The binder covers a surface of mixed strands and loops on a bacterial protein containing a major tropism determinant N-terminal domain. It is a 93-residue minibinder that reaches this surface with three helices and a loop. Nothing here was tested at the bench: structures and effects on binding all come from a model.

Target sequence: MSEIKIRRRSRDLPITLSTATASATTIRMEDFAGGVVELGTMSTNATSLQMWGASTDTGPYRRVYKTDGSVADITLAPSTTDGRIYALPDEVFALQFLRVVSATTNSTGTVGIVTLKS

Starting binder: GSEEDKKLSKLFNRFKSPKEFIKRFYKLSKLLGLSYPNKKETDKNLKEFFDVFKKYKSMKGSEKYKKENISKFESMRLLLRFFKSGEEELKNQ

Modelled complex:
Amino acid sequence: MSEIKIRRRSRDLPITLSTATASATTIRMEDFAGGVVELGTMSTNATSLQMWGASTDTGPYRRVYKTDGSVADITLAPSTTDGRIYALPDEVFALQFLRVVSATTNSTGTVGIVTLKS
Amino acid sequence: GSEEDKKLSKLFNRFKSPKEFIKRFYKLSKLLGLSYPNKKETDKNLKEFFDVFKKYKSMKGSEKYKKENISKFESMRLLLRFFKSGEEELKNQ
């Protein structure tokens, strides 16, 4: 039986970081199974990115949790000299819509790139 | 690197103004499944990123200016990569 070749799409999506869920960039998650977020250099006071999900683009948005009852956050390792890439938590790929929210105000307004792969 | 900076400058030169940059940002973002609920804040940030990069170029790539504005410079660098990758994705449709 010949191997079936599946086209995998990769999509780079800019987000602007915000501490307010209502202001956070909305990402349509349809057709994606994995991804990462790239952040540039940032203050060492930055701590985490929160994952918020919804079934419609306007919400309501709810905080995403893991099956063990803890939040599905990204713990940041900020650097003043290098950008960093972080894996998105597996839980977000079941969502229709995602908002990524910064826990700290010192990163507000800066841009990250979410790269999604199908 | 200086080769990466040259590529970024070439991408930046495609935009004649902050208004054109912002217009094309929303057009491309919408096609790729993004929305920005706070348009006023987003427009302000995009204009600031554009202006920082324009100033950086006019100073022939001043490292002092880049360091003083590092978060806005890095944001613009990532946005320019977004335009490149988004254009490539649309060509393959």

Mutations always refer to the binder, and each candidate is built from and compared with the incumbent, the best design so far.

What does p.Tyr36Leu + p.Phe82Ala do? Predicted affinity falls steeply. In the incumbent, the binder's loop residue Tyr36 hydrogen-bonds to the backbone of target Pro14 and rests on Thr25, while Phe82 in helix 4 lies against that proline. The candidate has no reliable pose; losing both rings around Pro14 is a plausible cause.

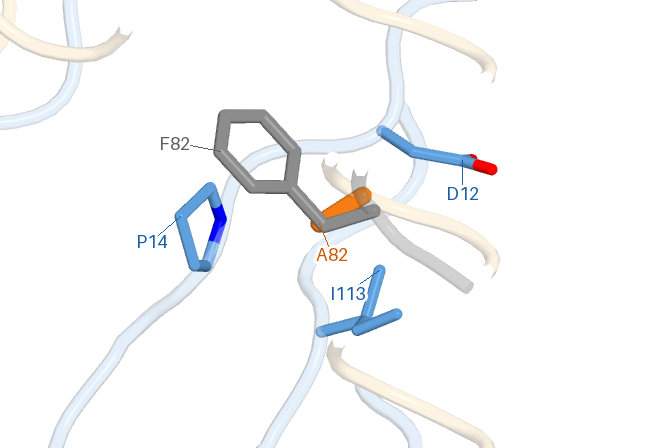
The p.Phe82Ala site near target Asp12, Pro14 and Ile113, with the old side chain gray, the new one orange and target residues blue. In every panel, a dashed line is a polar contact in that particular model; the text goes by what most predictions agree on, which may be fewer bonds.

How does p.Leu34Arg + p.Ser35Thr fare in the loop? It is predicted to be very damaging. Leu34 nestles against target Leu13, Pro14 and Ile27, and Ser35 pairs backbones with target Thr26. No dependable complex emerges, perhaps because arginine brings charge to a greasy patch.

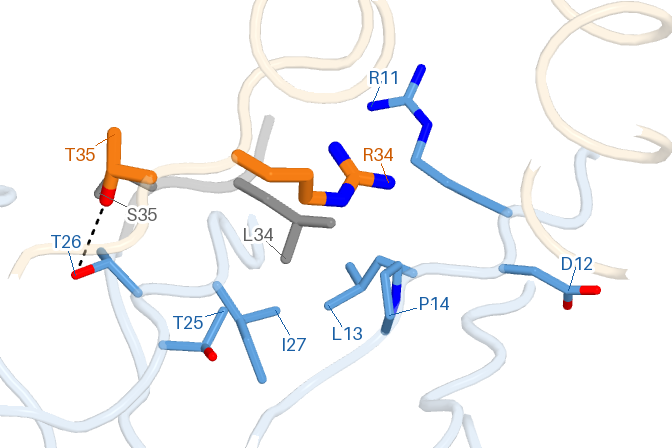
The p.Leu34Arg + p.Ser35Thr sites near target Leu13, Pro14, Thr26 and Ile27.

What follows from p.Tyr36Gln + p.Leu79Phe? Predicted binding is essentially unchanged, and the incumbent stays. Gln36 trades the hydrogen bond to target Pro14 for one to Thr25. In helix 4, Phe79 loses leucine's hold on target Pro14 and Val111. New contacts from binder Leu32 to target Arg11 and Leu13 may compensate.

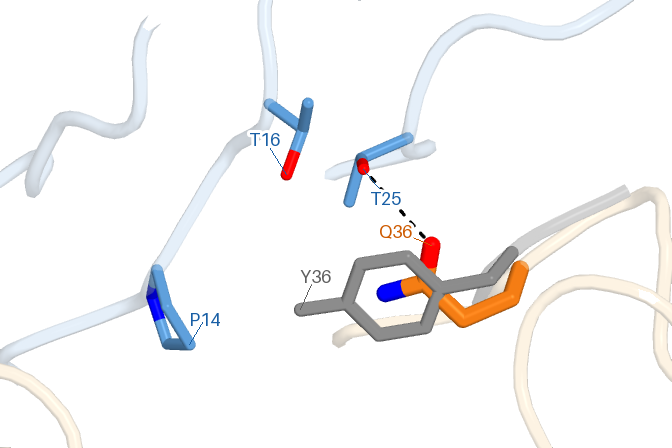
The p.Tyr36Gln site near target Pro14, Thr16 and Thr25.

And p.Phe49Tyr + p.Leu79Val? This candidate is predicted to bind far more weakly. Phe49 in helix 3 and Leu79 both touch target Val111. An added hydroxyl and a shorter side chain might disturb this nonpolar cluster, but the pose is too uncertain to tell.

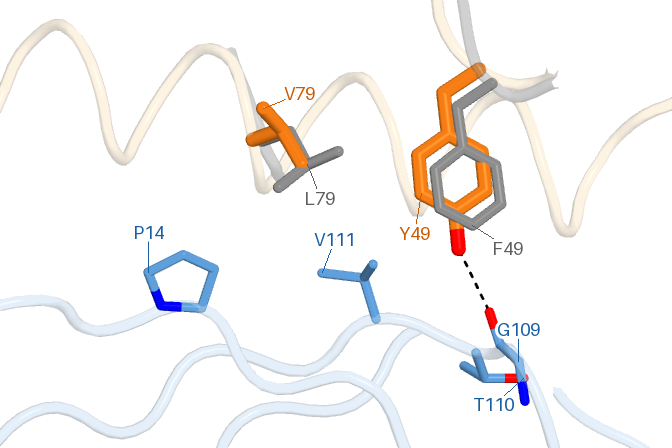
The p.Phe49Tyr + p.Leu79Val sites near target Pro14 and Val111.

Where does p.Phe25Met + p.Asn45Lys lead? Predicted binding is greatly reduced. In helix 2, Phe25 sits against target Pro14, which methionine only grazes. In helix 3, lysine reaches target Thr16 and Gly109, where asparagine merely brushed Gly109. The lost ring or the added charge could be responsible.

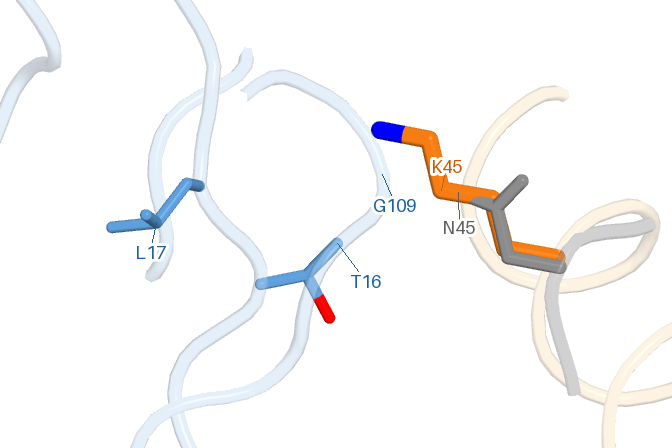
The p.Asn45Lys site near target Thr16, Leu17 and Gly109.

What is the effect of p.Phe25Tyr + p.Pro37Asp? Predicted affinity drops sharply. Tyr25 still meets target Pro14, and Asp37 exchanges proline's contact with target Ala24 for a salt bridge to Arg99. However, binder Gly33 and Tyr36 lose their hydrogen bonds to the target backbone, suggesting that the rigid proline helps shape the loop.

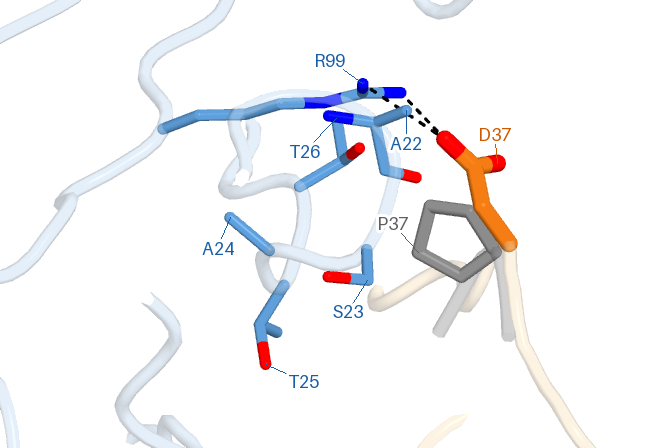
The p.Pro37Asp site near target Ala24 and Arg99.

What about p.Asn38Gln + p.Glu74Thr? The pair is predicted to be severely damaging. The loop's Asn38 hydrogen-bonds to target Ser23, while Glu74 in helix 4 only skims target Gly40 and Thr41. The candidate cannot be placed with confidence, so the blame remains unassigned.

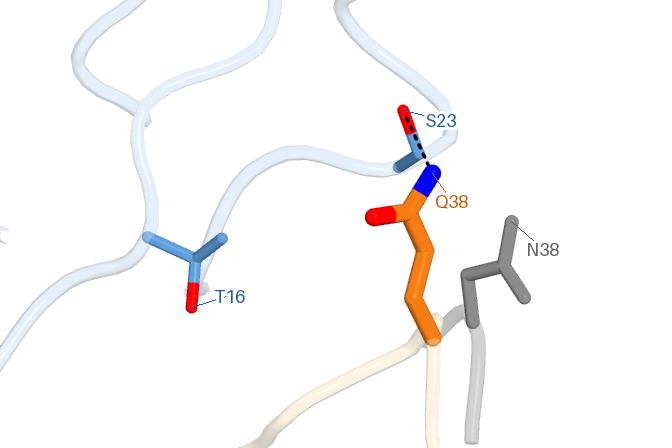
The p.Asn38Gln site near target Thr16 and Ser23.

How does p.Glu74Ile + p.Phe82Tyr compare? Predicted binding is much reduced, with no trustworthy pose. Isoleucine removes a charge at the rim, and tyrosine adds a hydroxyl to the ring touching target Pro14. Either could be costly.

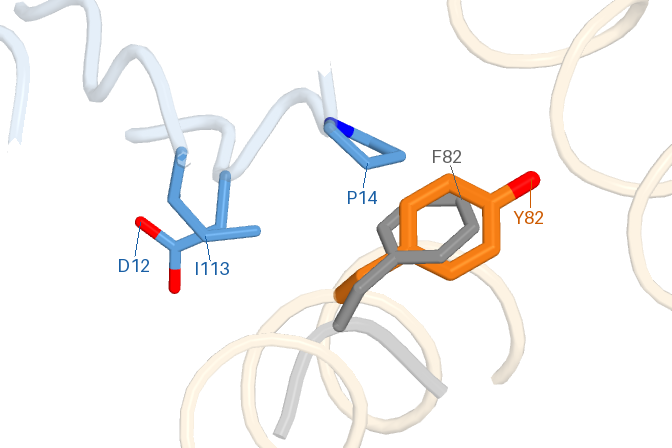
The p.Phe82Tyr site near target Asp12, Pro14 and Ile113.

What happens with p.Gly33Asp + p.Ser75Asn? Predicted affinity falls. Asp33 forms salt bridges with target Arg11 and Arg28 but loses glycine's backbone pairing with Arg28. In helix 4, Asn75 keeps serine's hydrogen bond to the backbone of target Val111, though binder Leu79 leaves target Pro14. The new charge pairs apparently cannot cover these losses.

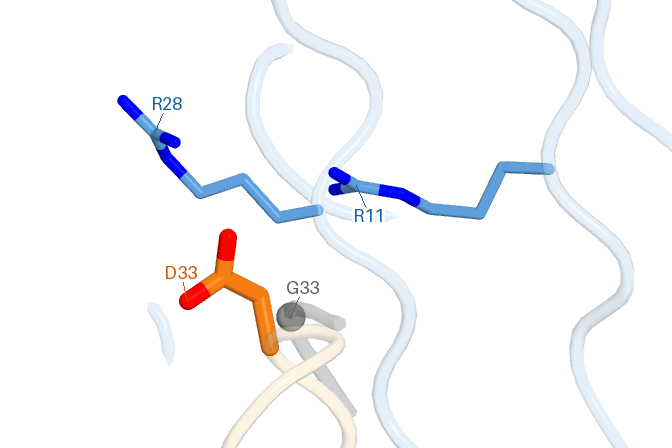
The p.Gly33Asp site near target Arg11 and Arg28.

What comes of p.Glu4Tyr + p.Leu78Phe? The candidate is predicted to bind more weakly. Position 4, in helix 1, has no lasting target contact either way. In helix 4, Phe78 extends leucine's contacts with target Val111 and Ile113 to Glu38, Leu39 and Gly112. Meanwhile, binder Asn38 and Ser75 lose their hydrogen bonds to the target, which may outweigh that gain.

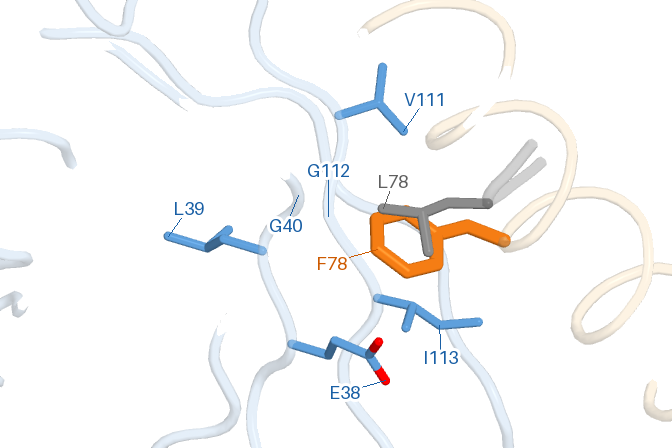
The p.Leu78Phe site near target Glu38, Leu39, Val111, Gly112 and Ile113.

How is binding affected by p.Ser35Asn + p.Leu78Glu? Predicted affinity plunges, and no credible pose remains. Glutamate would put a negative charge against target Val111 and Ile113, close to the acidic Glu38. Asn35 might also upset the backbone pairing with target Thr26.

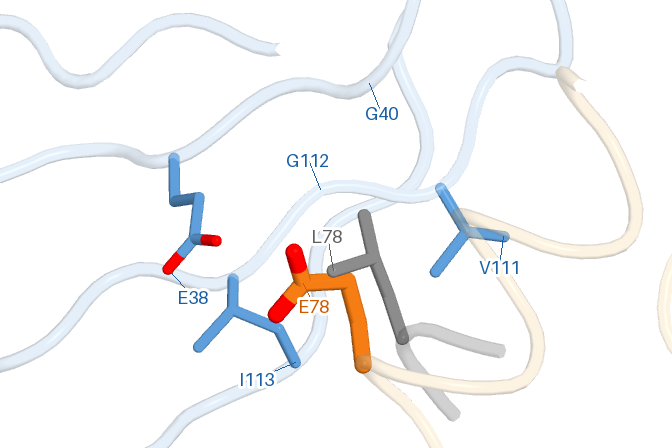
The p.Leu78Glu site near target Glu38, Val111 and Ile113.

What results from p.Asn45Ile + p.Phe49Leu? Predicted affinity rises greatly, and this becomes the incumbent. Ile45 settles against target Thr16 and Gly109, Leu49 retains the contact with target Val111, and binder Arg81 gains a salt bridge to target Asp12. Lysine at 45 reached the same two residues in a failed candidate, so nonpolar character may matter, although neither mutation is tested alone.

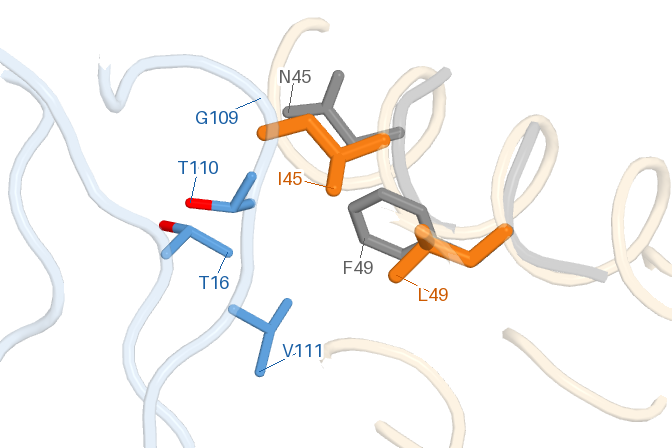
The p.Asn45Ile + p.Phe49Leu sites near target Thr16, Gly109 and Val111.

How does p.Ser35Leu + p.Asn38Gln perform? It is predicted to bind much more weakly. Leu35 keeps the backbone pairing with target Thr26 and adds packing there and on Asp57. But Gln38 touches target Ser23 without a hydrogen bond, and binder Gly33 comes unpaired from target Arg28, hinting at a displaced loop.

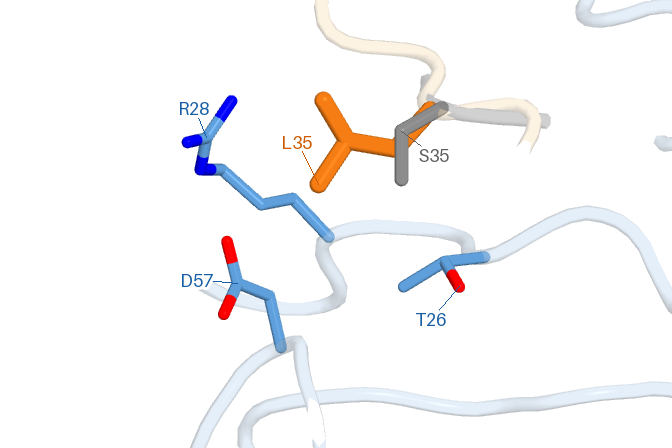
The p.Ser35Leu site near target Thr26, Arg28 and Asp57.

What of p.Asn38Gln + p.Ser71Gln? Predicted binding is reduced. Gln38 again lacks the hydrogen bond to target Ser23. In helix 4, Gln71 approaches more target residues than serine did, around Thr41 and Thr110, but only glancingly. All three candidates carrying Gln38 lose ground, suggesting that the shorter asparagine fits better.

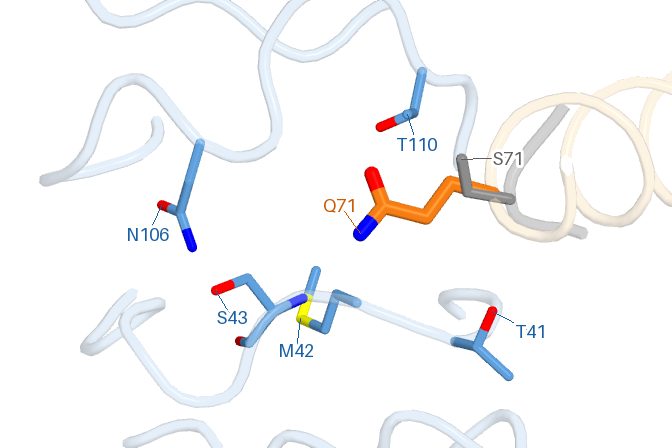
The p.Ser71Gln site near target Thr41, Met42, Ser43, Asn106 and Thr110.

What does p.Leu34Val + p.Ser85Gln bring? The pair is predicted to be advantageous and is carried forward. Val34 keeps target Leu13 but releases Pro14 and Ile27, while binder Tyr36 now packs against target Pro14. In helix 4, Ser85 hydrogen-bonded to target Asp12; the longer glutamine bonds to the backbone of both Ser10 and Asp12 and lies along Arg11. That reach may explain the gain, as may binder Arg81's new contacts with target Ile113 and Thr115.

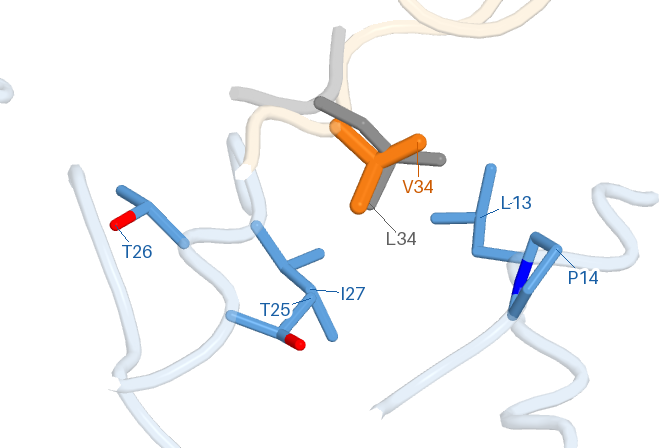
The p.Leu34Val site near target Leu13, Pro14 and Ile27.

How does p.Met59Leu + p.Leu78Phe turn out? Predicted binding is improved, giving a new incumbent. Position 59, in helix 3, stays clear of the target. Phe78 adds target Leu39 and Val111 to leucine's contacts with Glu38, Gly112 and Ile113, this time with no losses elsewhere. Given its earlier showing, the ring's value seems to depend on the accompanying mutations.

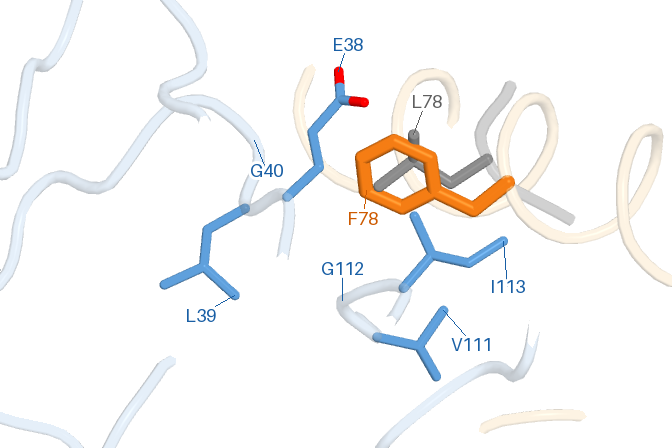
The p.Leu78Phe site among target Glu38, Leu39, Val111, Gly112 and Ile113.

What does p.Arg81Leu + p.Phe82Met do in helix 4? It is predicted to be highly damaging. Arg81 forms salt bridges with target Asp12 and Glu38 and hydrogen-bonds to Thr115, whereas leucine makes no stable contact. Met82 touches target Asp12, Leu13 and Ile113 as well as Pro14, but this probably cannot replace the polar network.

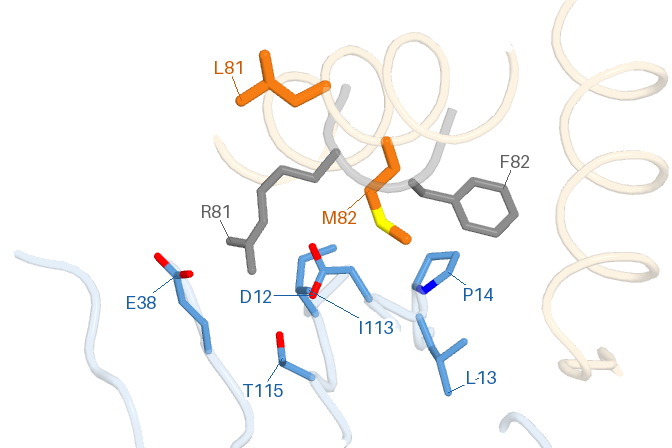
The p.Arg81Leu + p.Phe82Met sites near target Asp12, Pro14, Glu38, Ile113 and Thr115.

The best design overall carries p.Leu34Val + p.Asn45Ile + p.Phe49Leu + p.Met59Leu + p.Leu78Phe + p.Ser85Gln. It has a confidently modelled interface and is predicted to bind far more tightly than the starting binder.

Final binder: GSEEDKKLSKLFNRFKSPKEFIKRFYKLSKLLGVSYPNKKETDKILKELFDVFKKYKSLKGSEKYKKENISKFESMRFLLRFFKQGEEELKNQ

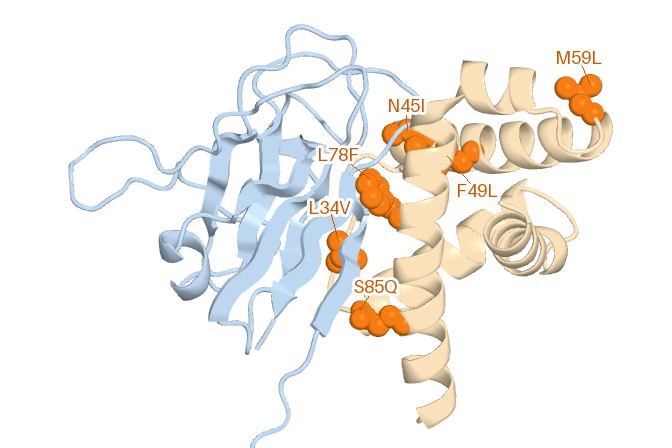
The whole final complex, with the target pale blue, the binder pale orange and side chains that differ from the start as orange spheres.

What does this target want from a binder? Although the mutations all come in pairs, the predictions favor a consistent pattern. Target Pro14 suits a nonpolar surround, supplied by binder Phe25, Tyr36, Leu79 and Phe82, with a small hydrophobic residue at 34 against target Leu13. Isoleucine at 45, together with leucine at 49, suits the patch by target Thr16 and Gly109, and phenylalanine at 78 can cover target Val111 to Ile113. On the polar side, the predictions favor binder Arg81 between target Asp12 and Glu38, Gln85 reaching the target backbone, and a loop retaining Gly33, Ser35, Pro37 and Asn38. They disfavor charge at binder positions 34, 45 and 78, replacing Phe82, and buying new salt bridges at the price of the loop's backbone hydrogen bonds.